The target was ribosome-binding factor A from Candidatus Terrybacteria, a member of a family that assists maturation of the small ribosomal subunit. The site was a mostly helical surface with an adjoining loop, where basic side chains lay beside an aromatic patch.

Target sequence: MDRAKIKKKERLISLLAEIGGSFVRFEVDPNAMVTVTRTELSDDSRTVKFLVSIFPKNKEREILARLNKKNSVFKNYLKAKTRMKFLPSAFFDLDRSWEVELKIGSIKI

Starting antibody Fv: VH: EVQLVQSGAEVKKPGASVKVSCKASGYTFTDDFMYWVRQAPGQGLEWIGEIYPDTGGTNFNEKFKSRATLTVDTSTSTAYLELSSLRSEDTAVYYCARDFEFSYWGQGTLVTVSS VL: DIQMTQSPSSLSASVGDRVTITCKASQNIIGFLAWFQQKPGKAPKGLIYSVNSLQSGVPSRFSGSGSGTDFTLTISSLQPEDFATYYCQQEIRRPYTFGQGTKVEIK

All structures and outcomes described here came from computation, and none was measured. Residues were numbered sequentially along each chain, not by an antibody scheme, and those without a chain label belong to the target.

Initially, the heavy chain faced target Arg61, Glu62, Ala65, Arg66 and Lys69, while the light chain covered the region around Phe26, Lys70, Val73 and Tyr77. Each round was compared with the reference, the best design up to that point, and its mutations were discarded unless stated otherwise.

## Round 1

Light-chain G31D replaced a CDR-L1 glycine that grazed target Val73. Given this mutation, the model expected greatly diminished binding. No reliable complex emerged, possibly because a carboxylate is costly to bury against a nonpolar surface.

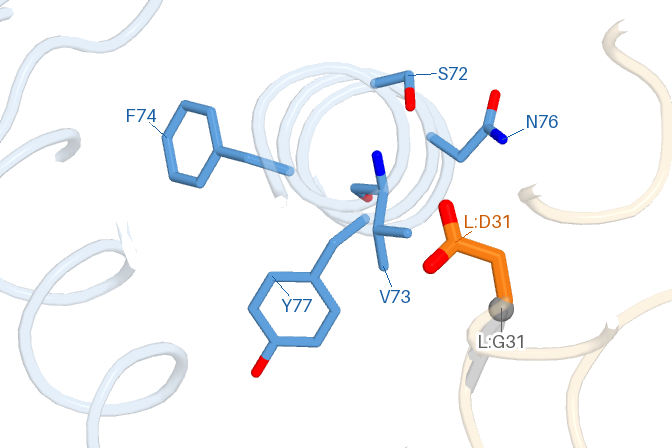
Light-chain G31D overlaid on the reference pose near Val73, Asn76 and Tyr77, with the old residue gray, the new orange and target residues blue. These views use one predicted model apiece and draw its polar contacts as dashes; the text counts only contacts that most of the models share.

## Round 2

Light-chain I30L altered a CDR-L1 residue resting against Phe26 and Tyr77. Predicted binding dropped, and the antibody could not be placed with confidence. Leucine is as large as isoleucine but branches farther from the backbone, so shape probably mattered.

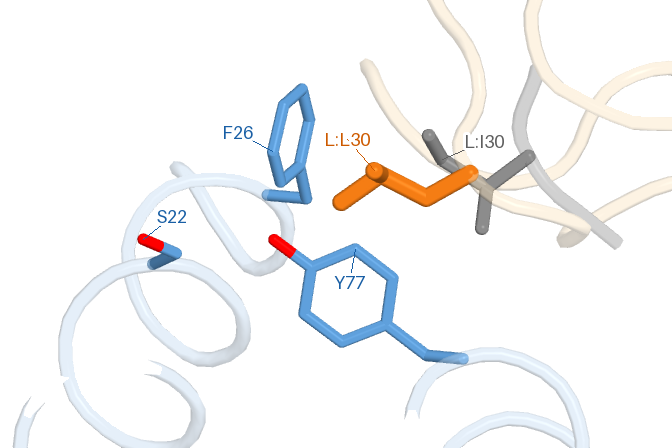
Light-chain I30L beside Phe26 and Tyr77.

## Round 3

Heavy-chain F33D was combined with light-chain F32V and S50F. The first phenylalanine had contacted Glu62 and Arg66, and the second Phe23, Phe26, Lys70 and Val73, while the serine hydrogen-bonded to Ser72. With these mutations, the antibody was predicted to bind far worse. No dependable pose was found; losing two aromatic contacts was a plausible cause, but no mutation was isolated.

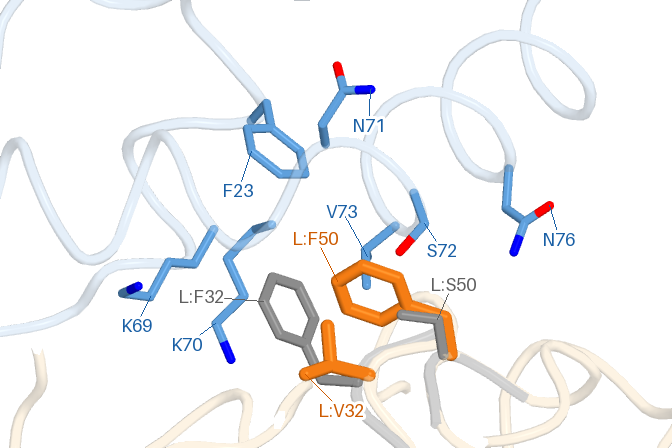
Light-chain S50F and F32V overlaid on the reference pose near Phe23, Lys70, Ser72 and Val73.

## Round 4

Heavy-chain Y52G removed a ring lying against Arg61, Glu62 and Ala65, light-chain S50N changed the partner of Ser72, and light-chain R94F removed a salt bridge to Glu27. Where these were made, computed affinity fell steeply. The geometry was uncertain and the effects inseparable, although glycine could hardly have filled the space left by tyrosine.

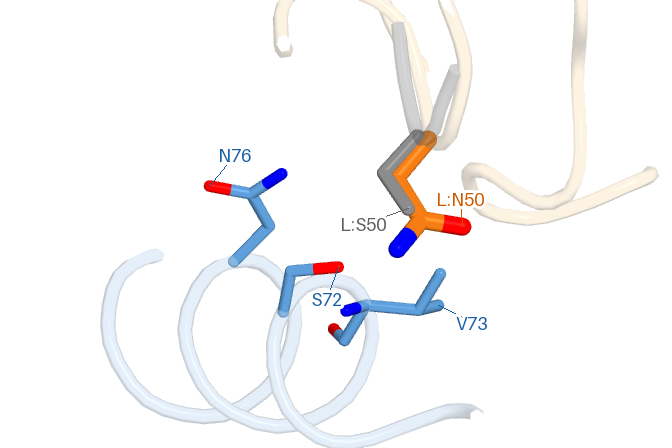
Light-chain S50N overlaid on the reference pose near Ser72, Val73 and Asn76.

## Round 5

Heavy-chain Y35F, Y52K and D54S replaced, respectively, a hydrogen-bond partner of Arg66, the ring over Arg61, Glu62 and Ala65, and a salt-bridge partner of Arg61. In predicted binding, the set was a large step backward. It gave no trustworthy complex, perhaps because adding a positive charge and removing a negative one suited this arginine-bearing helix poorly.

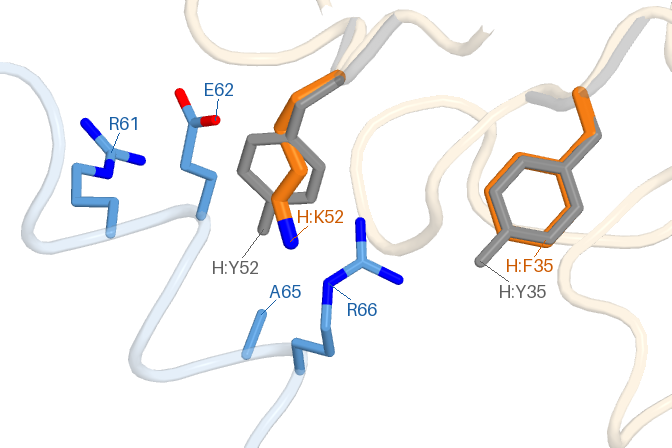
Heavy-chain Y52K and Y35F overlaid on the reference pose near Arg61, Glu62 and Arg66.

## Round 6

Heavy-chain Y52T replaced the same ring, alongside heavy-chain G57A and light-chain Y49L, at positions that brushed Glu62 and Ser72, respectively. Judged against the reference, these conferred much weaker modelled binding. New contacts could not be assigned, but ring loss was again a candidate explanation.

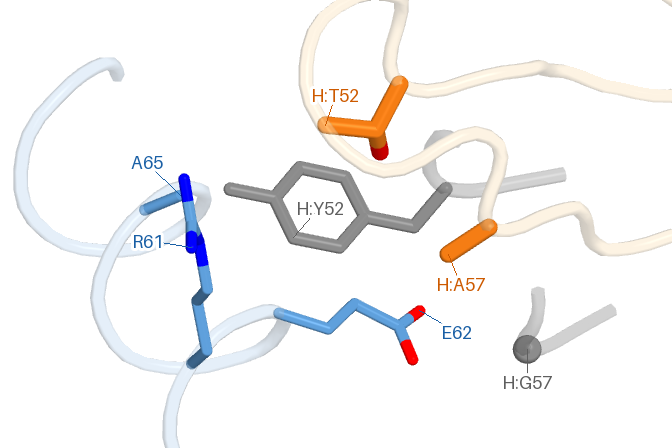
Heavy-chain Y52T and G57A beside Arg61, Glu62 and Ala65.

## Round 7

Heavy-chain Y52F was combined with light-chain I30V and S53N. The tyrosine had lain against Arg61, Glu62 and Ala65 and the isoleucine against Phe26 and Tyr77, while the serine had no consistent contact. The model expected greatly improved binding, and this variant became the reference.

Phenylalanine and valine kept their predecessors' partners, and the asparagine just reached Ser72. Preserving the ring and the β-branch probably maintained the fit, but the contacts did not explain the gain or reveal which mutation supplied it.

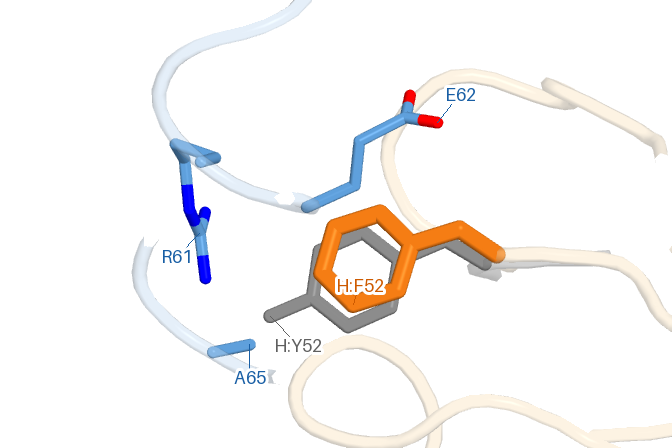
Heavy-chain Y52F beside Arg61, Glu62 and Ala65.

## Round 8

Heavy-chain D54T replaced the CDR-H2 aspartate paired with Arg61. Computed binding declined. Threonine still touched Arg61 but could not form the salt bridge, the likely cost. Elsewhere, Lys70 lost its salt bridge to light-chain Glu91 and gained contact with heavy-chain Phe100.

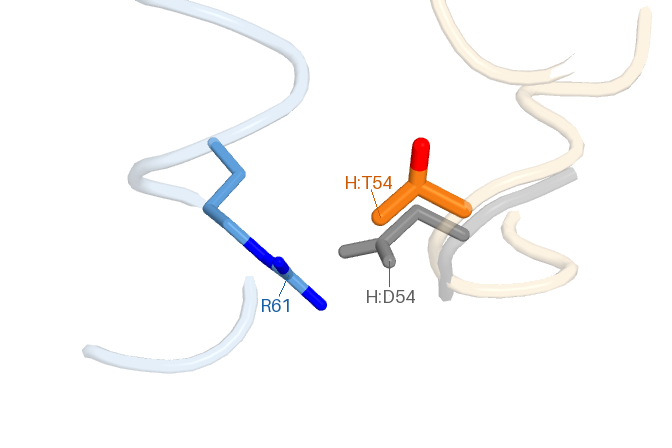
Heavy-chain D54T beside Arg61.

## Round 9

Heavy-chain F33M exchanged the CDR-H1 ring that lay against Glu62 and Arg66. So modified, the antibody was expected to bind far worse, and its placement became unreliable. A flat ring probably supported these long, charged side chains better than flexible methionine could.

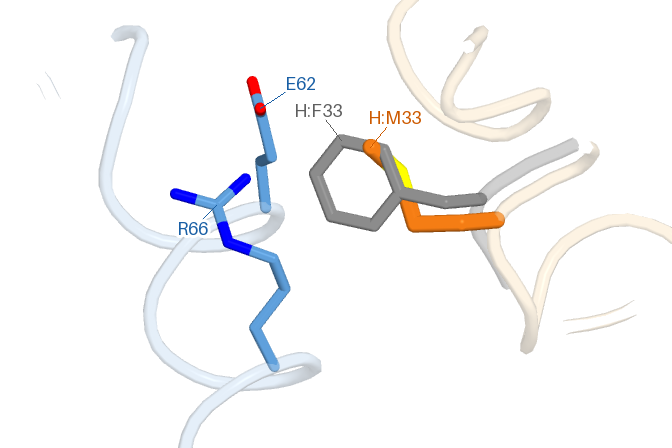
Heavy-chain F33M beside Glu62 and Arg66.

## Round 10

Light-chain Y96V removed a CDR-L3 hydrogen bond to Arg66. Predicted affinity was roughly preserved, and the reference was retained. Valine made no persistent contact, while light-chain Arg94 gained packing against Val28. The hydrogen bond appeared dispensable, perhaps because Arg66 had other partners.

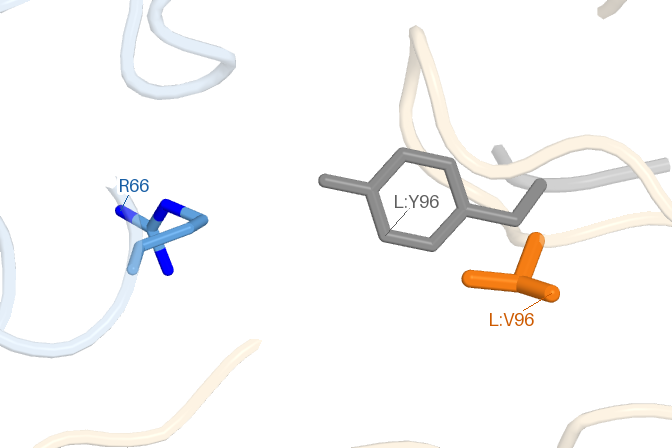
Light-chain Y96V near Arg66.

## Round 11

Heavy-chain D31Y was combined with light-chain S50F and N53T. The aspartate had skimmed Ala65 and Lys69, and the asparagine Ser72, whereas the serine sat closely against Ser72 and Val73. For modelled binding, this was a major setback, with no credible pose. Both variants containing light-chain S50F fared badly, consistent with crowding or a lost hydrogen bond, though it was never tested alone.

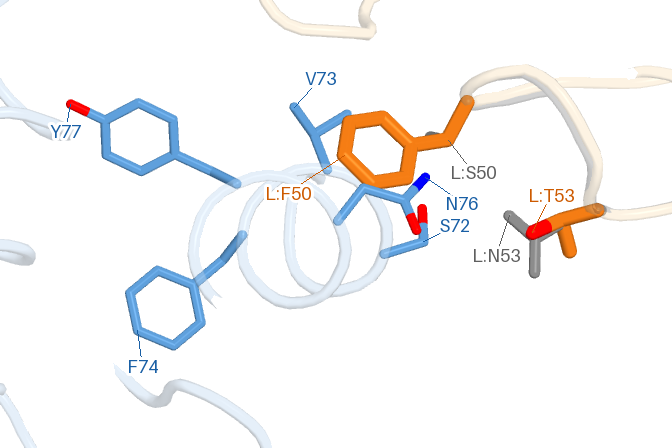
Light-chain S50F and N53T overlaid on the reference pose near Ser72, Val73 and Asn76.

## Round 12

Light-chain Y96M again replaced the tyrosine bonded to Arg66. Relative to the reference, it conferred diminished predicted binding. Methionine made no lasting contact, but neither had the tolerated valine, so the contacts left the difference unexplained.

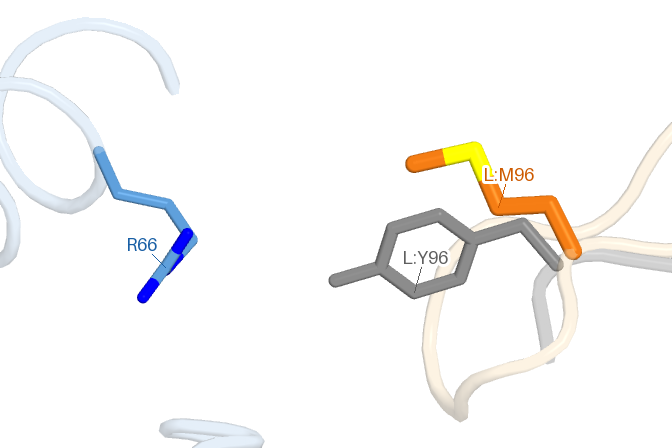
Light-chain Y96M near Arg66.

## Round 13

Heavy-chain F33L and F52Y altered the two rings that shared Glu62, and light-chain G31A enlarged the glycine near Val73. Given these mutations, the model expected sharply reduced binding. No pose was well defined. Loss of the heavy-chain Phe33 ring would agree with round 9, although either other mutation could have contributed.

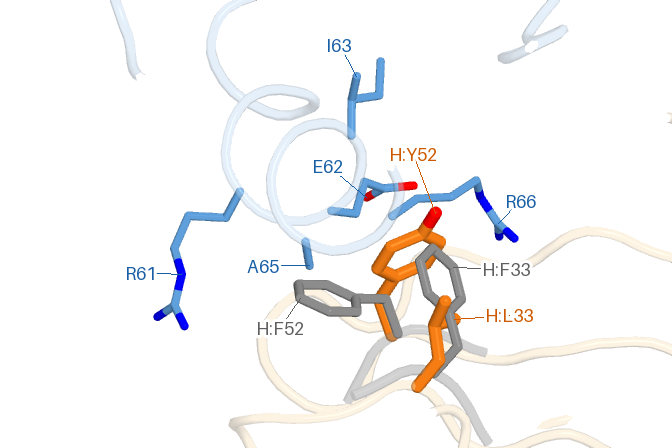
Heavy-chain F52Y and F33L overlaid on the reference pose near Arg61, Glu62 and Arg66.

## Round 14

Light-chain G31F put a large ring where glycine had made only glancing contact with Val73. Predicted binding rose substantially, and the mutation entered the reference.

The phenylalanine packed against Asn76, Tyr77 and Ala80. Light-chain Ser50 gained a hydrogen bond to the Val73 backbone and light-chain Arg93 met Val28, while light-chain Phe32 lost contact with Phe23. The ring probably covered helical surface that glycine had left exposed, suggesting that aspartate had failed in round 1 through charge or polarity rather than size.

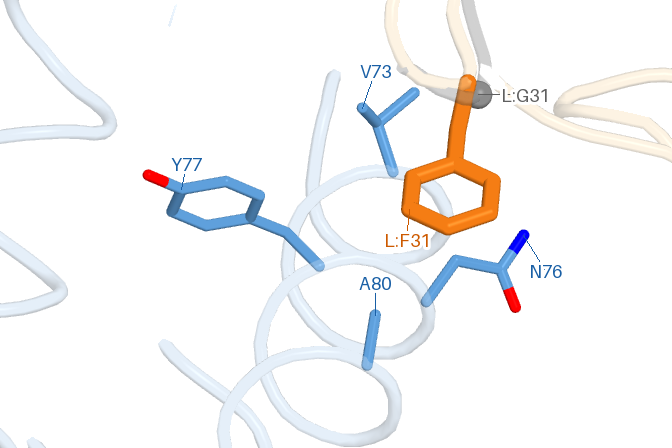
Light-chain G31F beside Val73, Asn76, Tyr77 and Ala80.

## Round 15

Light-chain R93Y replaced the CDR-L3 arginine lying against Val28. With it, the antibody was predicted to bind about as well, and the reference stood. Tyrosine made the same contact, which apparently did not depend on charge.

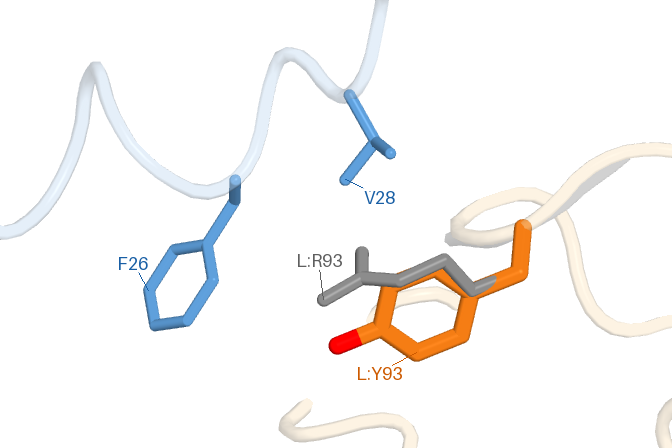
Light-chain R93Y beside Phe26 and Val28.

## Round 16

Light-chain F32W enlarged the ring seated among Phe26, Lys70 and Val73. Computed affinity fell markedly. Tryptophan kept Lys70 and Val73 but touched Phe23 in place of Phe26, suggesting that the bulkier indole could not sit as phenylalanine had.

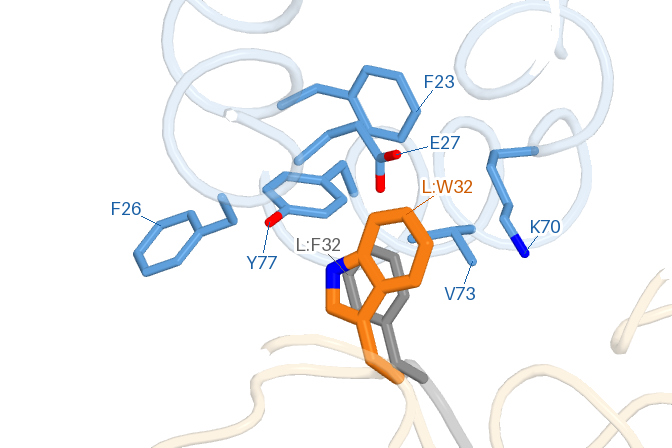
Light-chain F32W among Phe23, Phe26, Lys70 and Val73.

## Round 17

Light-chain R94W replaced an arginine that formed a salt bridge with Glu27 and a hydrogen bond with the Val28 backbone, and also lay close to Arg66. In predicted binding, this was an improvement over the reference, and it was kept.

Tryptophan lay along the loop residues Val28, Asp29 and Pro30. Arg66 lost its hydrogen bonds to heavy-chain Tyr35 and light-chain Tyr96, and light-chain Arg93 left Val28. Broader loop packing and relief of repulsion from Arg66 plausibly outweighed the lost contacts.

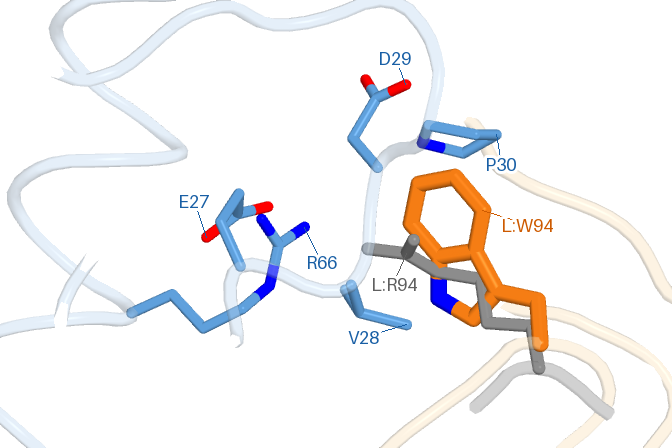
Light-chain R94W beside Glu27, Val28, Asp29, Pro30 and Arg66.

## Final design and target preferences

The best design came from round 17 and carried heavy-chain Y52F with light-chain I30V, G31F, S53N and R94W. Its interface was confidently modelled, and its predicted binding was far better than that of the starting antibody.

Final sequence: VH: EVQLVQSGAEVKKPGASVKVSCKASGYTFTDDFMYWVRQAPGQGLEWIGEIFPDTGGTNFNEKFKSRATLTVDTSTSTAYLELSSLRSEDTAVYYCARDFEFSYWGQGTLVTVSS VL: DIQMTQSPSSLSASVGDRVTITCKASQNIVFFLAWFQQKPGKAPKGLIYSVNNLQSGVPSRFSGSGSGTDFTLTISSLQPEDFATYYCQQEIRWPYTFGQGTKVEIK

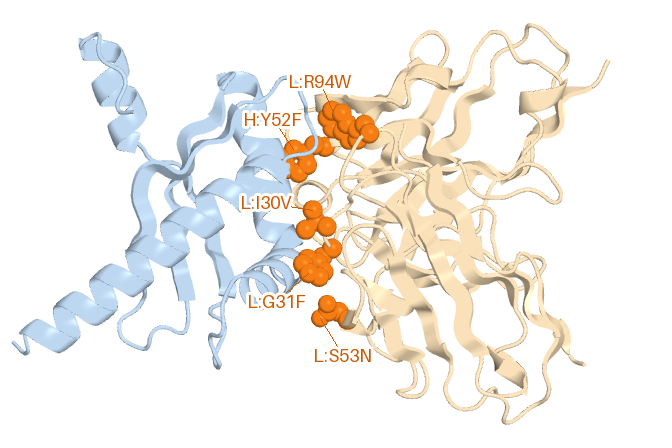
The final complex, with the target pale blue, the antibody pale orange and side chains differing from the start as orange spheres.

On the charged helix, the predictions favored aromatic rings flanked by acids. Heavy-chain Phe33 and Phe52 covered the stretch from Arg61 to Arg66, while heavy-chain Asp32, Glu50 and Asp54 paired with Lys69, Arg66 and Arg61, respectively. Of these acids, only the last was tested.

Across the aromatic patch and loop, they favored nonpolar side chains of the appropriate shape: a β-branched residue at light-chain position 30, phenylalanines at light-chain positions 31 and 32, and tryptophan at light-chain position 94. Small, polar light-chain Ser50 supplied hydrogen bonds to Ser72, Val73 and Asn76, and light-chain positions 93 and 96 allowed some variation.

The predictions disfavored leucine, aspartate, tryptophan and methionine at light-chain positions 30, 31, 32 and 96, respectively, as well as loss of the heavy-chain Phe33 ring or heavy-chain Asp54 charge. On the weaker evidence of combined mutations, they also argued against removing the ring at heavy-chain position 52 or enlarging light-chain Ser50.